The target is a DUF6683 family protein from Halomonas desiderata.

Target sequence: MASQFDELLRYNQMDPTDLADALTAYTVVMWLVANDRLDGQSDPARLKAVSEQIGPQFRAAPELRSLSPEQRAAEYERVAAMSLYGIAAYTAFEQKGDRSAKAELQAAAQESMQRVGWDLAALDITHRGFKPRR

Starting nanobody, numbered sequentially along the chain: EVQLVESGGGLVQAGGSLRLSCVASGIIVSKDTMAWYRQPPGNERDWVATIYQDVTIYADSVKGRFTVSRDNAKNTLYLQMNSLEPEDTATYYCWDLKNKIWGQGTLVTVSS

Predicted starting complex, target first:
């Protein structure tokens, strides 16, 4: 799980040794799942804008700065597993036409991000990062 | 017109290997989220693997035995299947998430 997530980060020009980049990528994956956007490639400029917008918030967060090296590794693995599961589950449910299971996945993605203050349904990804949806 | 054409299936003994191809037209294989599925005789289609941004995620039942790859020059998605078991007998399909299409499938039969 973690090694494939490392490749996903590198593909998007992110640093797999940086937990803030991992959390950024996870946030974007949850947004893509919640909003039915896994079918397209993200524009690199938009991904860079999101990283510049939210990465510093993760790096500055006291609860993340206080993690031991072991705790950071565990958080990385959890974030990697959740991101890869989201991608795999979405494509499996979409292929089967299982709308109920897909909606549950999307609700779980939405709920997990709302706990950290992010309403994925209210946001769009733009060239300036996350912006409120009109 | 978007088309996916699977090939490479056949009869193979347990422990053997096969390489399946999915030739695409009307899409760009290197850019799309794509997947392999299989339908065992008399059963529903099961997810095998998803490739997203050149990263492949596998079902537990095939992990370590199956490998997905792309050949961008030929616009082709591959499924390399090693250490085949009778339980792998199925019609294999590739699938494109954006267009929600499959090919006709290619039958793999693994004899014991």
């Amino acid at each position: 799980m973690a090694s494939q997530f490392d490749e996903l980060l590198r593909y998007n020009q992110m640093d797999p040794t940086d937990l803030a980049d991992a959390l950024t990528a996870y946030t974007v994956v949850m947004w893509l799942v919640a909003n039915d956007r896994l079918d397209g490639q993200s524009d690199p400029a938009r991904l860079k804008a999101v990283s510049e917008q939210i990465g510093p918030q993760f790096r500055a967060a006291p609860e993340l700065r206080s993690l031991s090296p072991e705790q950071r590794a565990a958080e990385y693995e959890r974030v990697a597993a959740m991101s890869l599961y989201g991608i795999a589950a979405y494509t499996a449910f979409e292929q089967k036409g299982d709308r109920s299971a897909k909606a549950e996945l999307q609700a779980a993605a939405q709920e997990s991000m709302q706990r950290v203050g992010w309403d994925l349904a209210a946001l769009d990804i733009t060239h300036r990062g996350f912006k409120p949806r009109r | 017109e978007v088309q996916l054409v699977e090939s490479g299936g056949g009869l193979v003994q347990a422990g053997g290997s096969l390489r399946l191809s999915c030739v695409a037209s009307g899409i760009i294989v290197s850019k799309d989220t794509m997947a392999w599925y299989r339908q065992p005789p008399g059963n529903e289609r099961d997810w095998v693997a998803t490739i997203y941004q050149d990263v492949t995620i596998y079902a537990d039942s095939v992990k370590g035995r199956f490998t997905v790859s792309r050949d961008n020059a030929k616009n082709t998605l591959y499924l390399q299947m090693n250490s085949l078991e009778p339980e792998d007998t199925a019609t294999y399909y590739c699938w494109d998430l954006k267009n929600k299409i499959w090919g006709q499938g290619t039958l793999v039969t693994v004899s014991s």

All structures and binding effects described here are computed predictions, not laboratory measurements.

## Design 1: Y58R

The binder's Y58, in CDR2, only grazes the target's Q4. How does arginine compare with the reference, the best design so far, which at this point is the starting nanobody?

Y58R is predicted to bind worse, and no reliable complex emerges. So faint an original contact does little to explain the loss.

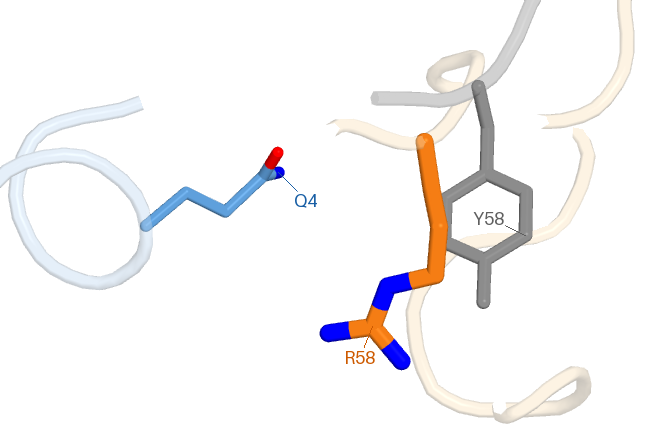
Y58R beside target Q4, with the old side chain in gray, the new one in orange and target residues in blue. These views use one predicted model apiece and draw its polar contacts as dashes; the text counts only contacts that most of the models share.

## Design 2: Y52I/T56I

In the binder's CDR2, Y52 rests against target L8, L38 and I87, while the backbone of T56 hydrogen-bonds to target Q4. What happens when both become isoleucine?

The design ranks lower, and its placement on the target is uncertain. Isoleucine may be too short to fill the ring's hydrophobic site, but either mutation could be responsible.

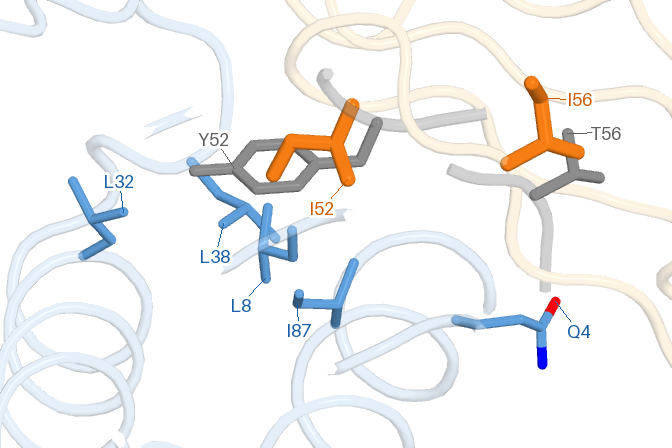
Y52I/T56I with target Q4, L8, L32, L38 and I87.

## Design 3: L97F

The binder's L97, in CDR3, lies between L38 and D39 on a target loop and Y90 and E94 on a target helix. Does phenylalanine suit this space?

The mutation is predicted to be deleterious, leaving no dependable binding arrangement to inspect. A rigid aromatic ring may fit poorly where the smaller, branched leucine sits.

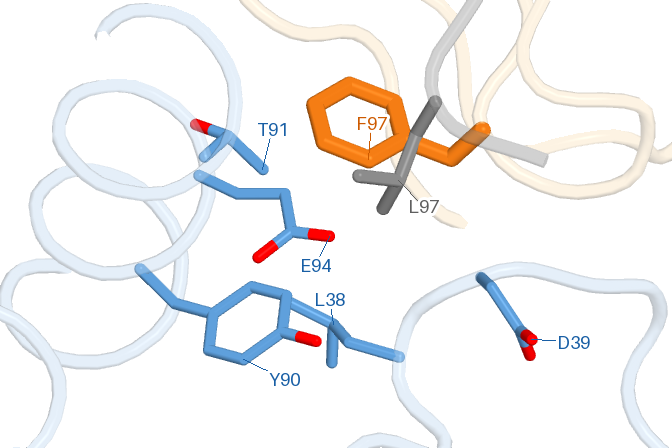
L97F with target L38, D39, Y90, T91 and E94.

## Design 4: L97S

Serine offers a small, polar alternative to the binder's L97, which meets target L38, D39, Y90 and E94. How does it fare?

L97S is predicted to bind far worse, with no convincing docked structure. Serine probably gives up the nonpolar surface that leucine buries against L38 and Y90.

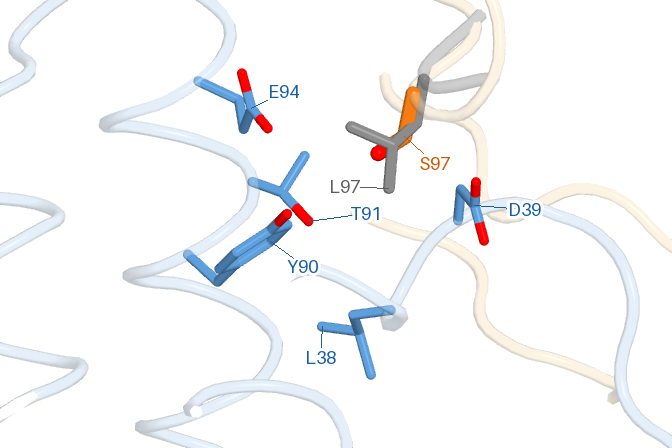
L97S with target L38, D39, Y90, T91 and E94.

## Design 5: Y52N

The ring of binder Y52 contacts target L8, L38 and I87. Can asparagine take its place?

This change is predicted to be severely damaging, and the binder finds no well-defined position. A short, polar amide is probably a poor partner for these aliphatic side chains. As a lone mutation, it shows that position 52 matters in its own right.

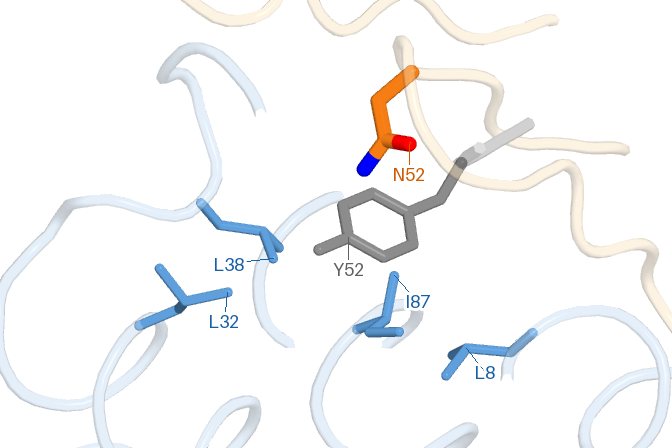
Y52N with target L8, L32, L38 and I87.

## Design 6: K31V/T56F

The binder's K31, in CDR1, leans on target Q41 and hydrogen-bonds to it through its own backbone. Binder T56 makes a backbone hydrogen bond to target Q4. What do valine and phenylalanine do here?

Together they rank far lower and yield no trustworthy complex. Valine may lose lysine's reach, or phenylalanine may crowd the backbone's approach to Q4, but the effects cannot be separated.

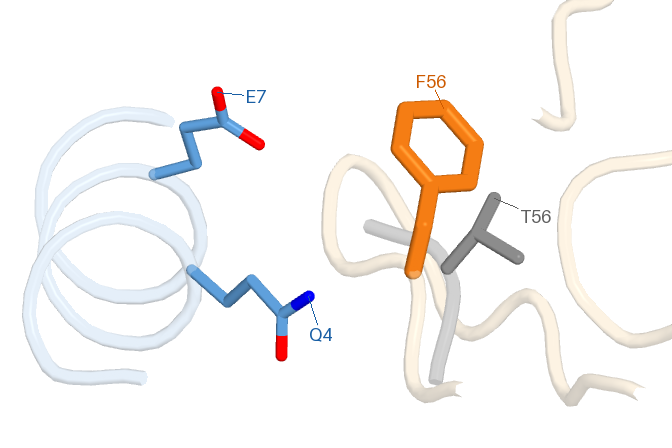
T56F with target Q4 and E7.

## Design 7: T33I/L97I

Binder T33, in CDR1, hydrogen-bonds to the backbone of target L38, and binder L97 nestles against L38, D39, Y90 and E94. How does isoleucine serve at both positions?

The pair is predicted to be strongly deleterious, and the docking is unresolved. Isoleucine lacks threonine's hydroxyl and branches closer to the backbone than leucine does. Either difference could account for the result.

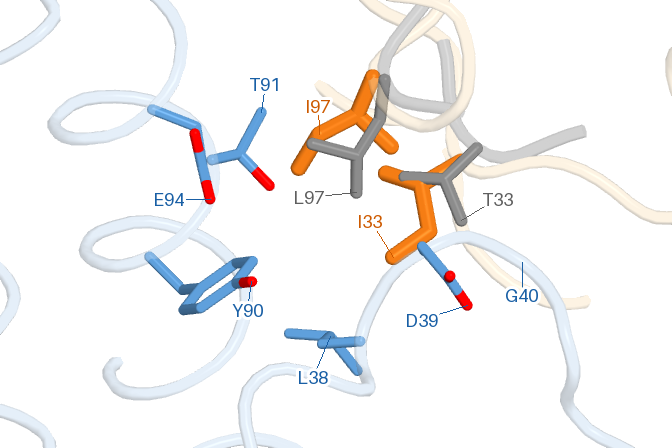
T33I/L97I with target L38, D39, G40, Y90, T91 and E94.

## Design 8: D54N

The binder's D54, in CDR2, just brushes target Y11. What follows from swapping its carboxylate for an amide of similar size?

D54N is predicted to be advantageous and becomes the new reference. N54 settles against Y11 and hydrogen-bonds to the backbone of target E7. Unlike aspartate, asparagine can donate a hydrogen bond from its side chain, and removing a negative charge near the acidic E7 probably helps too.

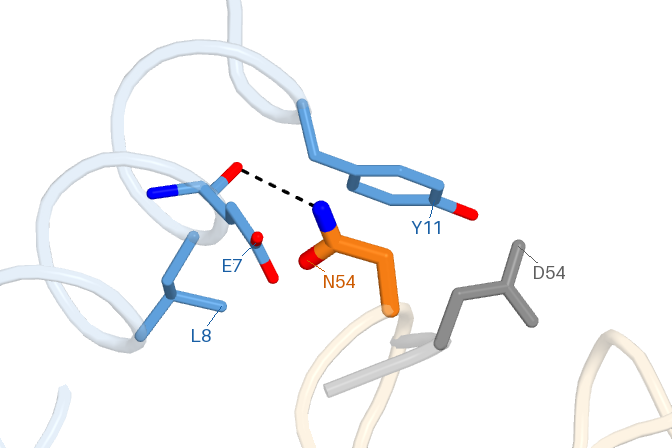
D54N with target E7, L8 and Y11.

## Design 9: D32E

Binder D32, in CDR1, makes only marginal contact with target D39. Does lengthening it to glutamate matter?

The mutation is predicted to be neutral, so the reference stays as it is. E32 has no persistent contact with the target, suggesting that neither acidic side chain contributes much here.

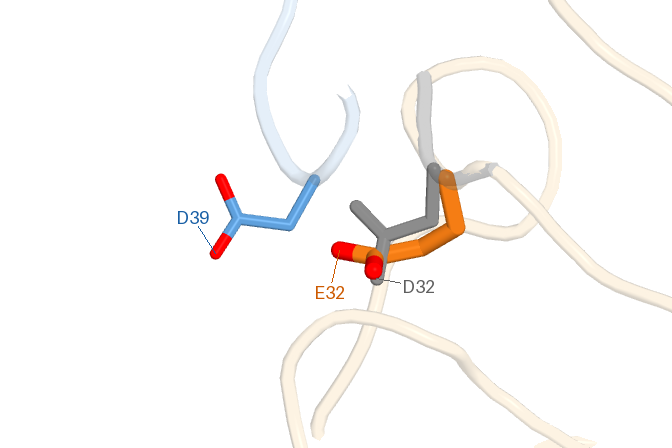
D32E with target D39.

## Design 10: D32N/L97D

Binder D32 skims target D39, whereas binder L97 fits against L38, D39, Y90 and E94. What if the first loses a negative charge and the second gains one?

The design is predicted to bind worse. N32 does hydrogen-bond to target Q41, and binder T33 gains contact with D39 and hydrogen bonds to the backbones of D39 and G40. However, binder K31 no longer rests on Q41, and D97 only grazes leucine's former partners and T91.

Placing a carboxylate near the acidic D39 and E94, at the cost of hydrophobic contact, plausibly outweighs the new bonds. The effect of D32N alone remains unknown.

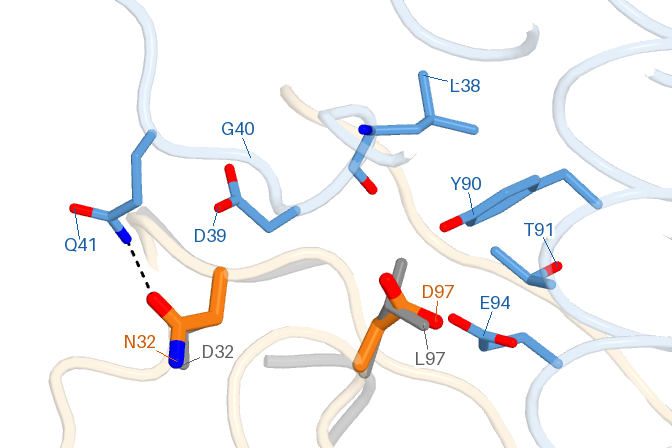
D32N/L97D with target L38, D39, G40, Q41, Y90, T91 and E94.

## Design 11: Y58I

Binder Y58 has only a glancing contact with target Q4. Is isoleucine, hydrophobic but not aromatic, a suitable substitute?

Y58I ranks lower. I58 makes no lasting contact with the target, although neighboring binder I57 gains a backbone hydrogen bond to Q4. Since arginine also ranks lower here, tyrosine may support the binder's own structure in a way that the interface contacts do not reveal.

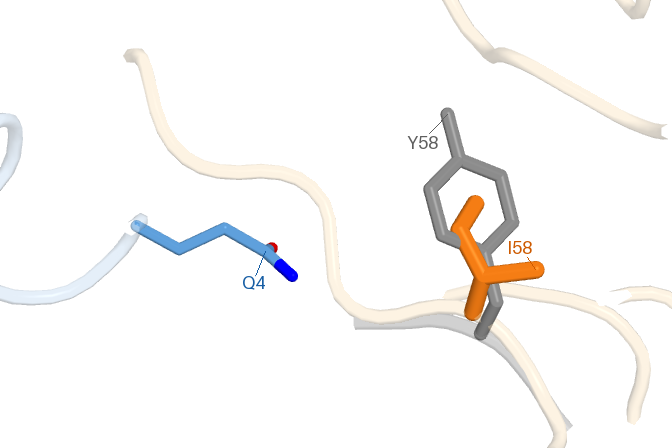
Y58I with target Q4.

## Design 12: D32G/T56G

Binder D32 lightly touches target D39, and binder T56 hydrogen-bonds to target Q4 through its backbone. What comes of removing both side chains?

The double mutation is predicted to be beneficial, and the reference now carries D32G/D54N/T56G. G56 keeps the bond to Q4, which needs no side chain, while G32 has no stable target contact. Binder Y37 and T50 both lose hydrogen bonds to target T91, so the contacts do not explain the gain.

Glycine may let the loops settle more comfortably, or removing an acid near D39 may ease repulsion. Neither mutation can be credited alone.

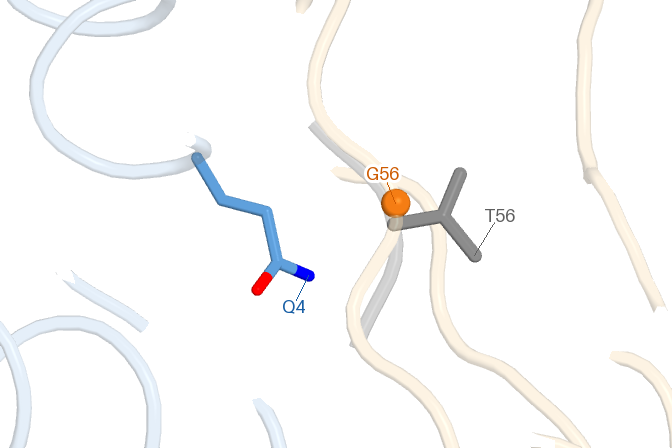
T56G with target Q4.

## Design 13: L97F

In the updated reference, binder L97 still contacts target L38, D39, Y90 and E94. How does phenylalanine fare in this background?

It is predicted to bind far worse. F97 lies against T91 and E94, having lost L38, D39 and Y90, and binder W95 loses its contact with T91. Binder Y37 and T50 regain their hydrogen bonds to T91 and binder W47 meets target A92, but these do not compensate. The ring appears unable to link the target's loop and helix as leucine does.

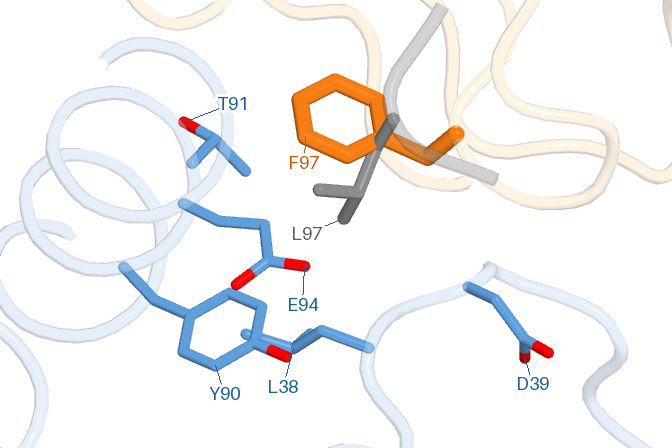
L97F with target L38, D39, Y90, T91 and E94.

## Design 14: L97Y/K100L

Binder L97 sits among target L38, D39, Y90 and E94, and binder K100, also in CDR3, lies along E94 and forms a salt bridge with it. What do tyrosine and leucine bring?

The combination is predicted to be highly damaging, with no credible bound arrangement. Tyrosine may share phenylalanine's poor fit, and leucine cannot form the salt bridge. How much each costs is unresolved.

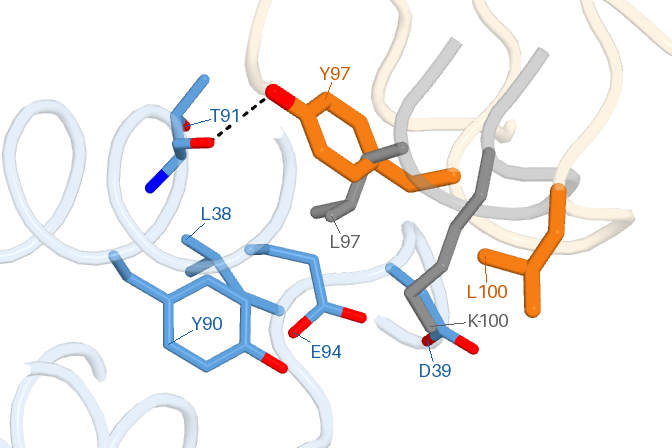
L97Y/K100L with target L38, D39, Y90, T91 and E94.

## Design 15: V55A

The binder's V55, in CDR2, presses against Q4, E7 and L8 on a target helix. What does trimming it to alanine do?

V55A ranks higher and is carried into the reference. A55 keeps Q4 and L8 but lets go of E7. Binder N54 now lies against E7 and recovers its hydrogen bond to that residue's backbone, while binder I57 trades contact with target I87 for Y85. The smaller side chain probably lets CDR2 seat itself more favorably against the helix.

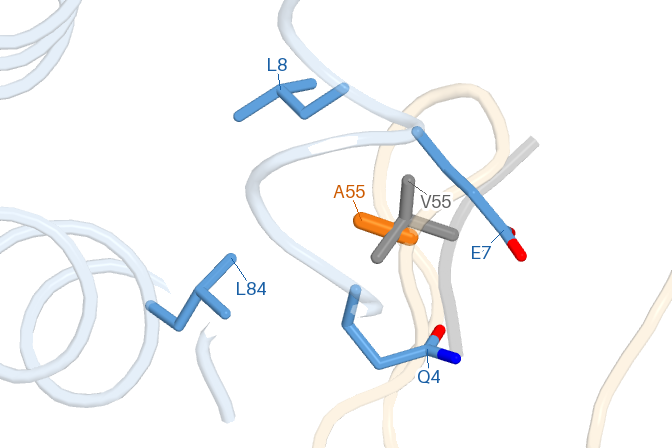
V55A with target Q4, E7, L8 and L84.

## Design 16: L97F

With V55A in place, binder L97 retains its contacts with target L38, D39, Y90 and E94. Does the altered CDR2 change how phenylalanine is received?

L97F ranks far lower, and no reliable complex is obtained. Its poor showing across these backgrounds suggests a local mismatch in shape that changes elsewhere do not relieve.

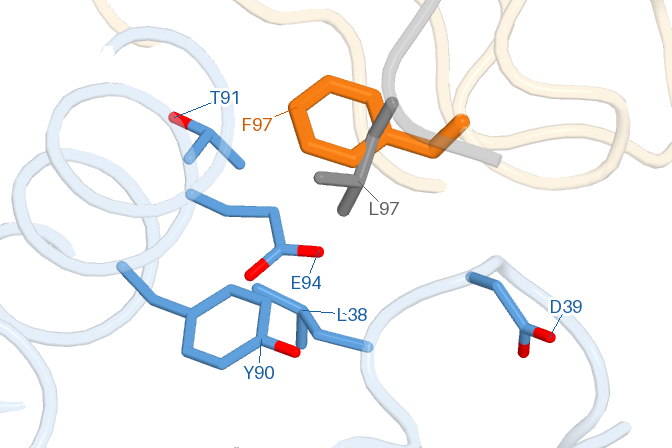
L97F with target L38, D39, Y90, T91 and E94.

## What this target wants

The best design carries D32G/D54N/V55A/T56G. It is predicted to bind far better than the starting nanobody, with a confidently modelled interface.

Its sequence: EVQLVESGGGLVQAGGSLRLSCVASGIIVSKGTMAWYRQPPGNERDWVATIYQNAGIYADSVKGRFTVSRDNAKNTLYLQMNSLEPEDTATYYCWDLKNKIWGQGTLVTVSS

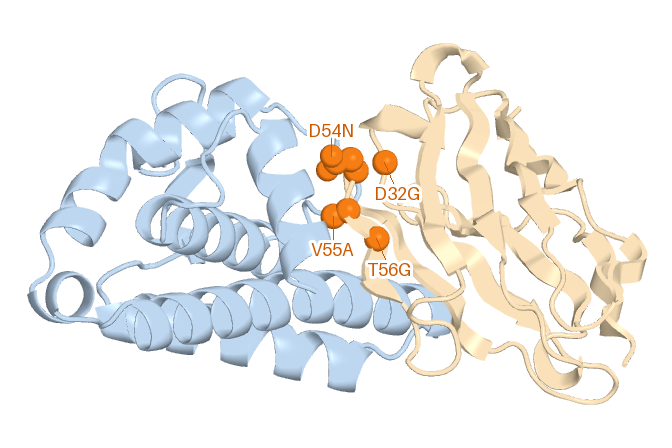
The whole final complex, with the target in pale blue, the binder in pale orange and the side chains that differ from the start as orange spheres.

The predictions favor keeping two binder anchors. Y52 supplies a large ring to the hydrophobic patch of target L8, L38 and I87. L97 supplies a medium-sized aliphatic side chain between target L38, D39, Y90 and E94, and every design that replaces it ranks lower.

Along the target helix from Q4 to N12, the predictions favor a compact CDR2, with a neutral hydrogen-bond donor at binder position 54 and alanine at 55. Glycine at 56 preserves the backbone bond to Q4, although its benefit is seen only together with glycine at 32. Tyrosine remains the preferred residue at 58 despite its slight contact.

The best design also retains the binder's K31 against target Q41, T33 bonded to the L38 backbone and K100 paired with E94, though none is tested alone. Untested support comes from binder Q53 at target L8, Y11 and N12, and from binder Y37, W47, T50, I57, W95 and W102 along the target helix from L84 to Q95.

The predictions argue against a small polar residue at either anchor, an aromatic ring at 97, and an acidic residue at 54 or, probably, 97, where it would face the target's own acids. They favor a snug fit at the anchors and small side chains at 55 and 56 over simply adding bulk or hydrogen bonds.